Substitutions in a nanobody designed against a bacterial DUF6129 protein

The target was a bacterial DUF6129 domain-containing protein, possibly a single domain of a longer chain.

Target sequence: MITTNQVNAIAAEIEALGVDESTISVLRQQYQSIHFTYCMDDDLPNNTPVIEHKDFNLYLVDGREHCLCLTNDYEAATGIVVAEVIAD

The site took in strand residues H35 to M40, V61, I80 and V81, helical residues E21, R28, D42 and D43, and loop residues L44, P45, N46, L68 and L70. The binder was a 118-residue nanobody, numbered here sequentially along its chain and not by an antibody scheme.

Starting binder: EVQLQASGGGLVQPGGSLRLSCAASGITVSYAITSWYRQAPGKQREVVATIIGSEPLYYQDSVEGRFTISRDMAKNTVYLQMNSLKPEDTAVYFCNANSFYGPPGRYWGQGTQVTVSS

All structures and outcomes below were model-based predictions, and none was tested experimentally. Each mutant was made from the current lead, initially the starting binder, and compared with it. Substitutions always refer to the binder.

Y58F left the predicted hold on the target about as it was. Binder Y58, in CDR2, rested against target P45, and phenylalanine did the same, suggesting that the hydroxyl added little. The substitution was not kept.

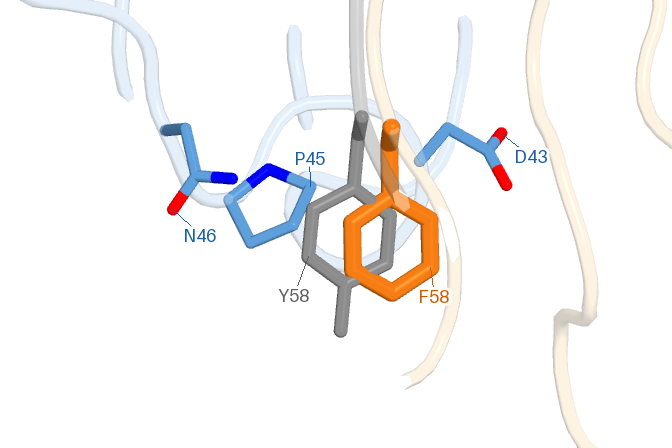
Y58F near target D43, P45 and N46, with the old side chain gray, the new one orange and target residues blue. These views use one predicted model apiece and draw its polar contacts as dashes; a bond that most other predictions lack is treated as absent in the text.

The I52F mutant was predicted to bind worse than the current lead. In CDR2, isoleucine lay against target L68, C69 and L70, whereas phenylalanine met V61 and L68. Binder V47 gained contact with target P45, but binder F100 lost target L68. The rigid ring may have crowded a hydrophobic patch shared with F100, and I52 stayed.

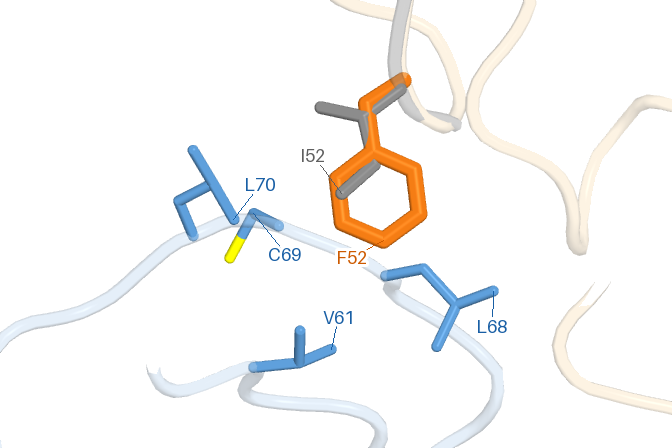
I52F with target V61, L68, C69 and L70.

In a word, the predicted effect of T34V was neutral. Neither threonine nor the similarly shaped valine made steady contact with the target from this CDR1 position, so the interface probably had little use for either. The lead was unchanged.

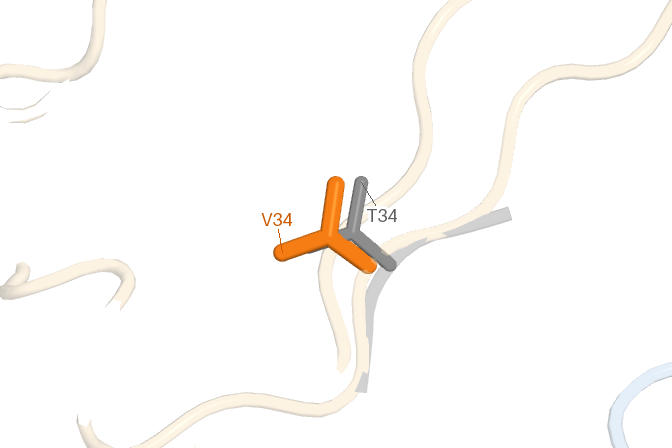
T34V, with no target residue close enough to be drawn.

According to the prediction, A32L made the binder far worse at holding the target. The CDR1 alanine only grazed target L68, and with leucine the complex could not be modelled confidently. Leucine might seem a natural partner for L68, but there may have been no room for it. It was discarded.

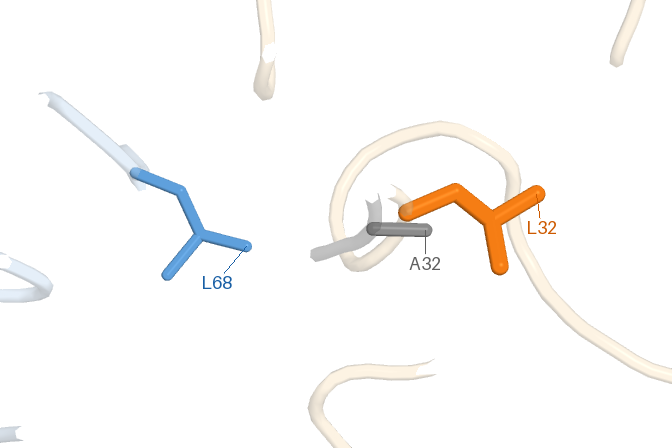
A32L beside target L68.

Versus the current lead, A32H was probably the weaker binder. Histidine brushed target L68 just as alanine had, while binder R106 lost contact with target Y38. Both larger residues had fared worse, suggesting that position 32 needed to be small, and alanine remained.

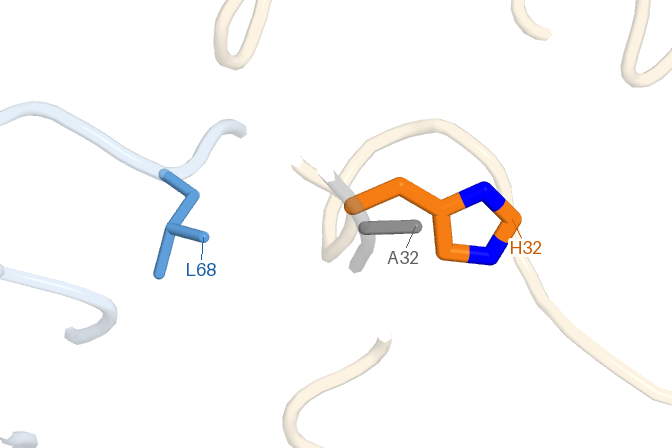
A32H beside target L68.

N98W+F100T left the modelled hold far looser, and the mutant was rejected. In the lead's CDR3, N98 lay against target Y38 and C39, and F100 nestled among target H35, F36, T37, V61, L68 and V81. The mutant had no reliable binding pose. Threonine could hardly have filled the space of that ring, and tryptophan may have crowded the strand, but their effects could not be separated.

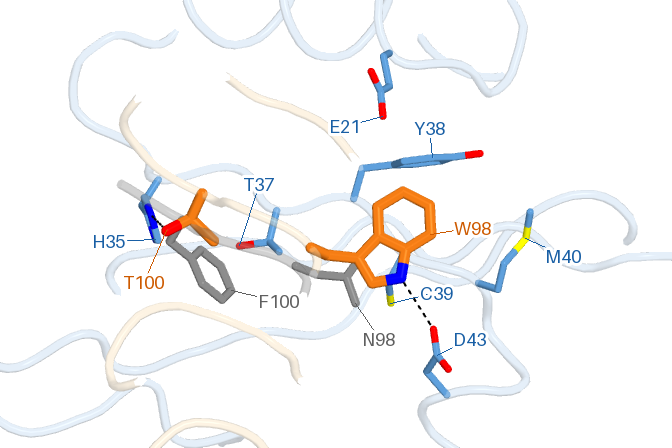
N98W+F100T with target E21, H35, T37, Y38, C39, M40 and D43.

The N96D mutant's predicted binding was judged worse. The CDR3 asparagine had lightly touched target D43; aspartate made no steady contact, and binder R106 lost target Y38. Repulsion between the new carboxylate and D43 was a plausible cause. N96 was retained.

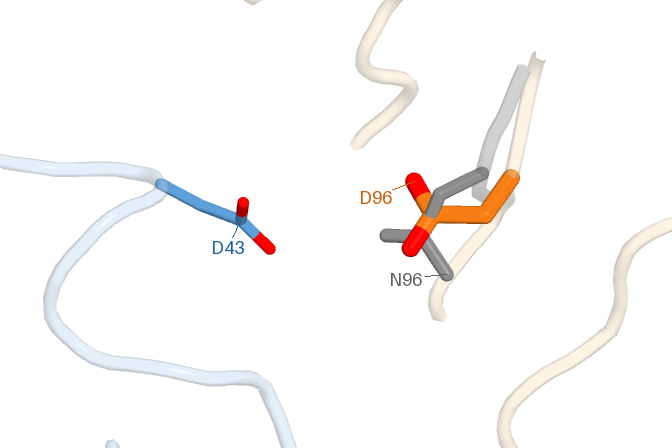
N96D near target D43.

Y31W was best summed up as neutral for predicted binding. The CDR1 tyrosine skimmed target E65, H66 and L68, while tryptophan settled against G63 and L68. The closer packing brought no evident benefit, and the substitution was not adopted.

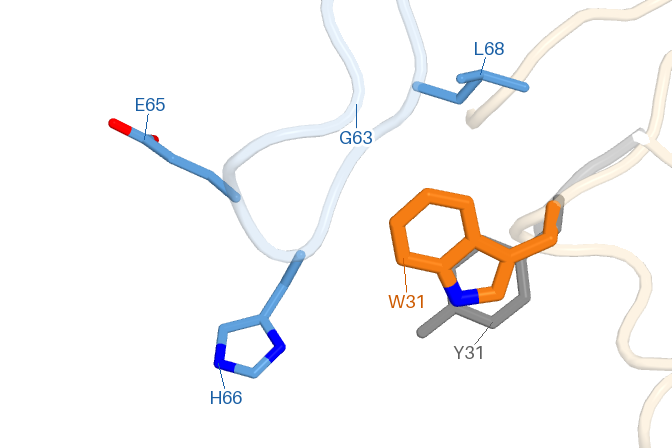
Y31W with target G63, E65, H66 and L68.

By the prediction, Y58S+N98Q made the binder worse at holding the target. Serine still reached target P45. Glutamine traded contact with target Y38 for T37, kept C39 and hydrogen-bonded to D43, as binder S35 now also did. The new bonds may not have repaid the loss of the ring at 58 or the shift at 98, though neither change was isolated. Both were dropped.

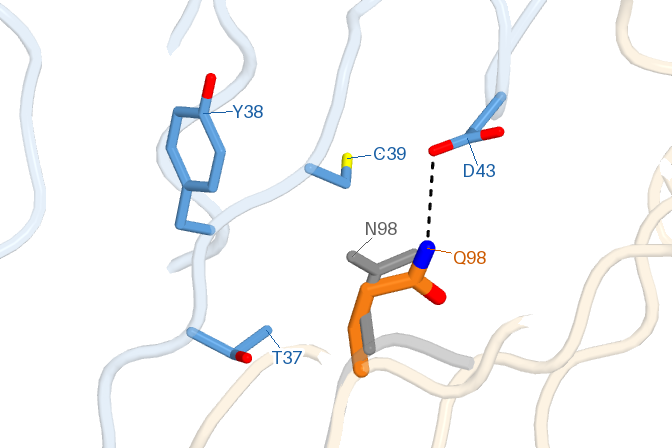
N98Q with target T37, Y38, C39 and D43.

Against the current lead, S35N was predicted to be about an equally good binder. The CDR1 serine scarcely reached target D43, and asparagine packed against it. That polar contact apparently offered no net gain, so the lead stood.

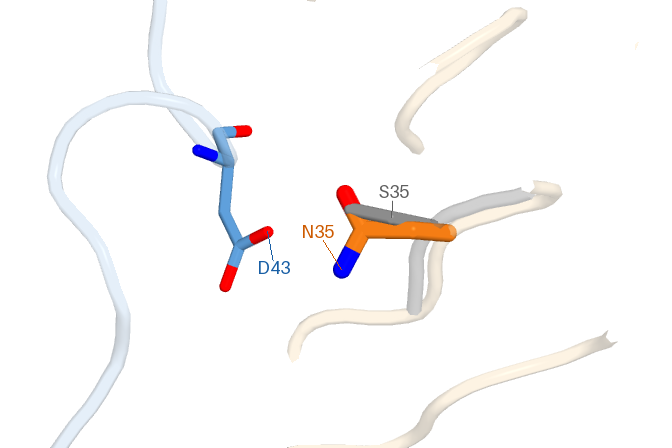
S35N beside target D43.

S35V tightened the predicted hold on the target. Valine also packed against target D43, and CDR3 shifted its contacts: binder S99 and G102 gained backbone hydrogen bonds to target R28, while binder P104 moved from target R28 to I24. Since asparagine had reached D43 without benefit, valine's compact, nonpolar shape probably mattered, perhaps by helping to seat CDR3. This mutant became the current lead.

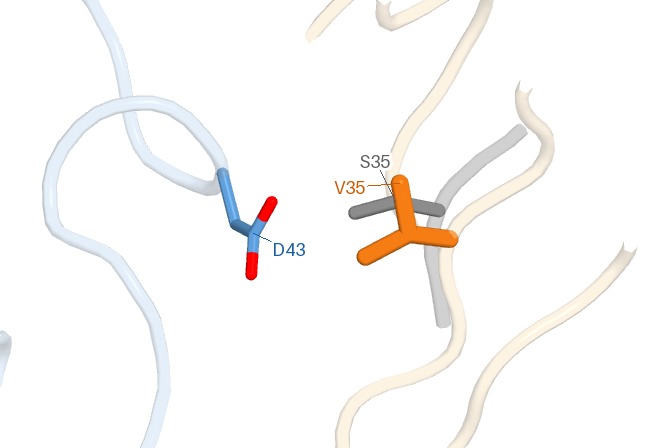
S35V beside target D43.

Compared with that lead, S99R was predicted to bind far worse. Binder S99 made backbone hydrogen bonds to target R28 and T37, and the mutant yielded no trustworthy pose. Arginine has the same backbone groups, so its bulk, or its positive charge near R28, was the likelier problem. Serine stayed.

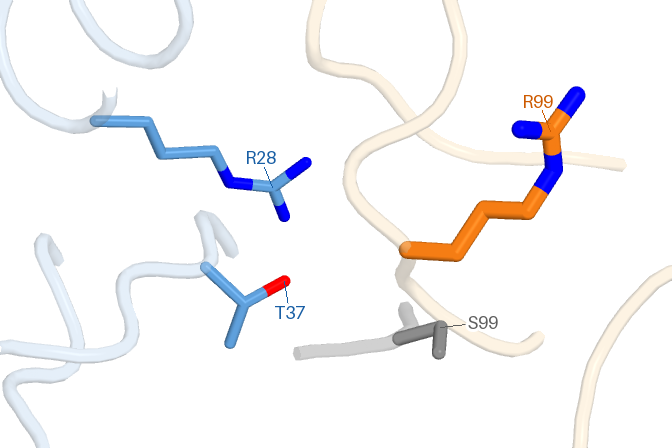
S99R laid onto the earlier design's pose, with target R28 and T37.

The short verdict on T50H+N98F was far worse predicted binding. In CDR2, T50 had hydrogen-bonded to the backbone of target D43, whereas histidine bonded to target N47. Phenylalanine at 98 met target C39 and D43 in place of Y38 and C39. Binder I33, V47 and Y58 picked up target L44, P45 and N46, respectively, but I33 lost target V81, binder V35 lost D43, and binder S99 lost its bond to R28. The larger side chains seemed together to have unseated the binder, and neither was kept.

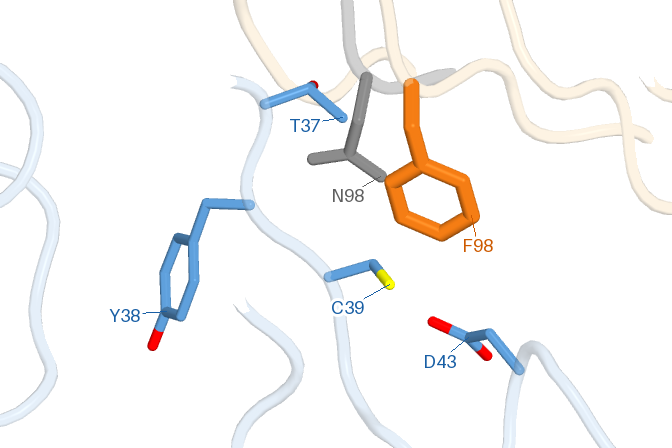
N98F with target T37, Y38, C39 and D43.

According to the prediction, S30D+Y31D made the binder better at holding the target. CDR1 position 30 only grazed target L68, before and after. Binder Y31, which in this lead hydrogen-bonded to target H66, gave way to an aspartate that merely brushed L68, and binder N98 lost its packing against target C39. The contacts did not explain the gain, and neither aspartate could be credited alone. Both were carried into the new lead.

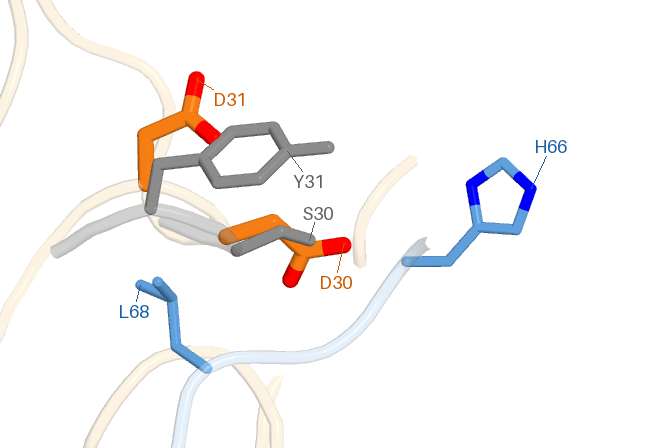
S30D+Y31D with target H66 and L68.

Versus the current lead, P104L was probably the stronger binder. The CDR3 proline lay against target E21 and I24; leucine kept E21 and reached Y38 in place of I24. In the framework, binder Y37 gained contact with target M40, and binder V47 with target D42. The longer nonpolar side chain may have suited the ring of Y38, and removing proline may also have let the loop adjust. L104 was carried forward.

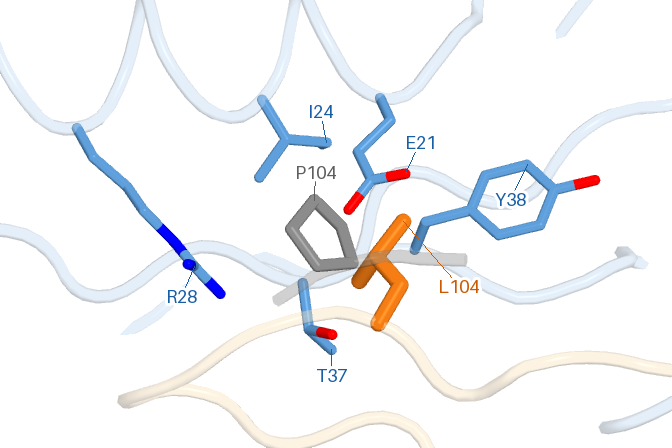
P104L with target E21, I24, R28, T37 and Y38.

I52Y left the predicted hold far looser. In this lead, isoleucine sat against target V61 and L68, and with tyrosine no dependable pose emerged. As with phenylalanine, a ring seemed to fit poorly, and burying a hydroxyl among nonpolar residues could have added to the cost. I52 was retained.

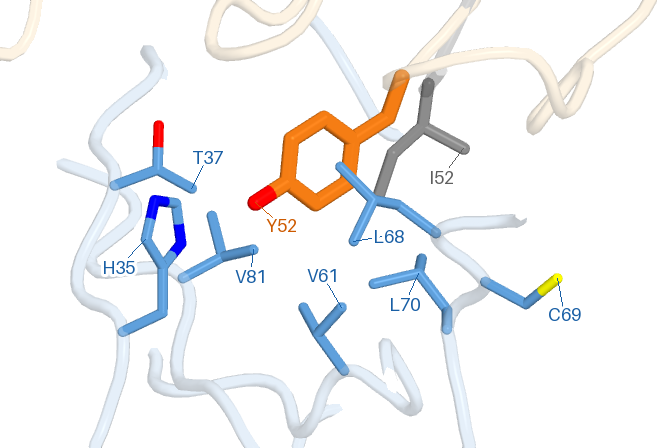
I52Y with target H35, T37, V61, L68, C69, L70 and V81.

The I33G+N98E mutant's predicted binding was judged far worse. In the lead, CDR1 residue I33 packed against target V81, and binder N98 hydrogen-bonded to the backbone of target Y38. The mutant could not be placed with confidence. Glycine removed a hydrophobic side chain, while glutamate could not donate a side-chain hydrogen bond and brought negative charge toward an acidic surface. Either could have been responsible, and both were discarded.

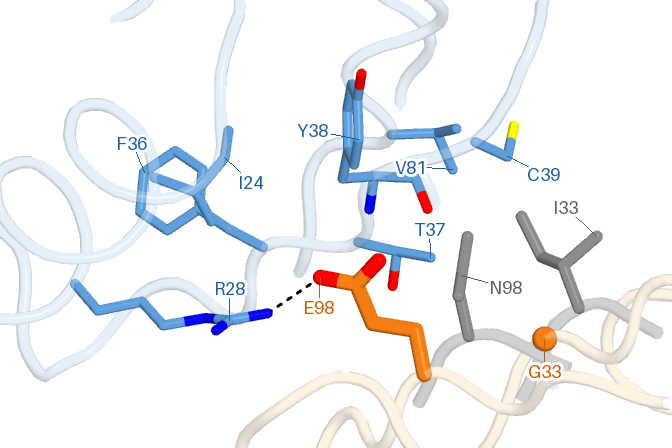
I33G+N98E with target I24, R28, F36, T37, Y38, C39 and V81.

Put briefly, V35R was far worse in the prediction. Arginine kept valine's contact with target D43 and added a salt bridge to it, but binder Y37 lost its packing on target M40 and D43, and binder V47 lost target D42. The long side chain probably pushed the framework away, costing more than the charge pair returned. Valine stayed.

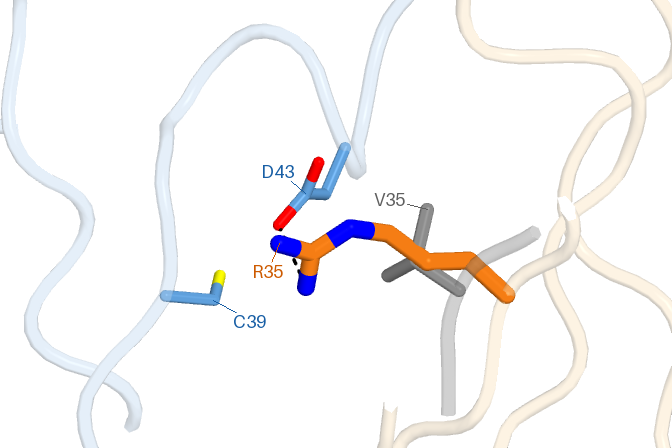
V35R with target C39 and D43.

The prediction was that G53R+Y101L made the binder far worse at holding the target. In CDR2, arginine packed against target L68, which glycine had hardly reached. In CDR3, leucine touched target H35, as tyrosine had. These contacts did not account for the drop; CDR2 may have needed glycine's flexibility, or H35 an aromatic partner. Neither substitution was kept.

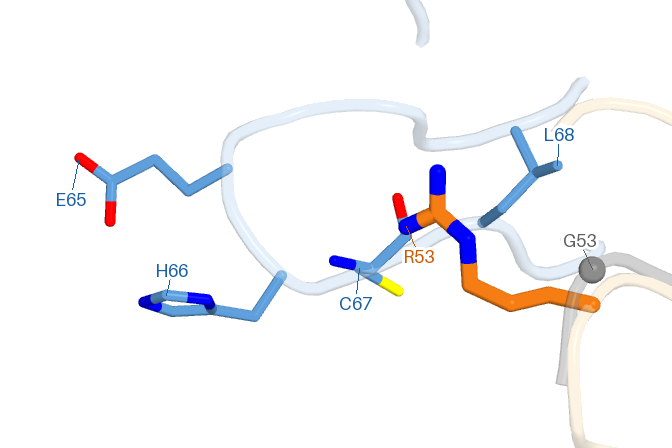
G53R with target E65, H66, C67 and L68.

The best design overall carried S30D+Y31D+S35V+P104L. It was predicted to bind far better than the starting nanobody, and its interface was modelled with confidence.

Final binder: EVQLQASGGGLVQPGGSLRLSCAASGITVDDAITVWYRQAPGKQREVVATIIGSEPLYYQDSVEGRFTISRDMAKNTVYLQMNSLKPEDTAVYFCNANSFYGPLGRYWGQGTQVTVSS

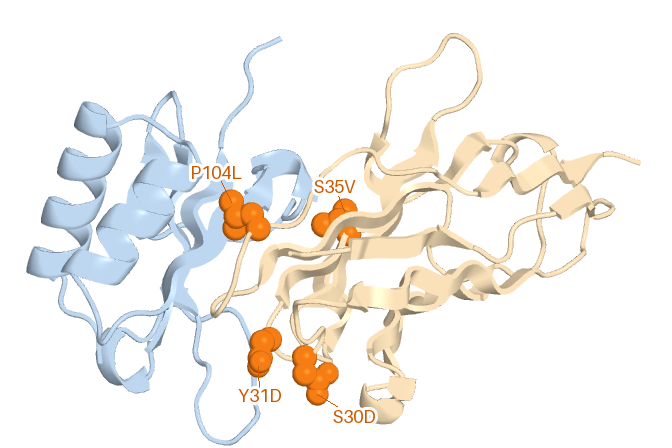
The final complex, with the target pale blue, the binder pale orange and side chains that differ from the start as orange spheres.

The predictions favored a binder that covered the target's hydrophobic patch with closely fitting side chains. Binder F100 lay among target H35, F36, T37, V61, L68 and V81, supported by I33 on V81, I52 on V61 and L68, and L57 on L70. Position 52 preferred isoleucine to either aromatic residue tried. In CDR3, binder N98 bonded to the backbone of target Y38, and the backbone of S99, F100 and G102 bonded to target R28, with S99 also bonding to T37. Leucine was favored over proline at 104, against target E21 and Y38. Every mutant that altered N98 fared worse, though each also carried another substitution.

Around target D43, the predictions favored compact valine at binder position 35, alongside hydrogen bonds from binder Y37 and T50, with framework Y37, R45 and V47 packing on the stretch from target M40 to D43. The aspartate pair at binder positions 30 and 31 was favored for unclear reasons, while conservative changes at 34 and 58 made little difference. The changes to avoid were bulk at binder positions 32 and 52, negative charge at 96, and arginine at 35 or 99, even where it offered a salt bridge to D43.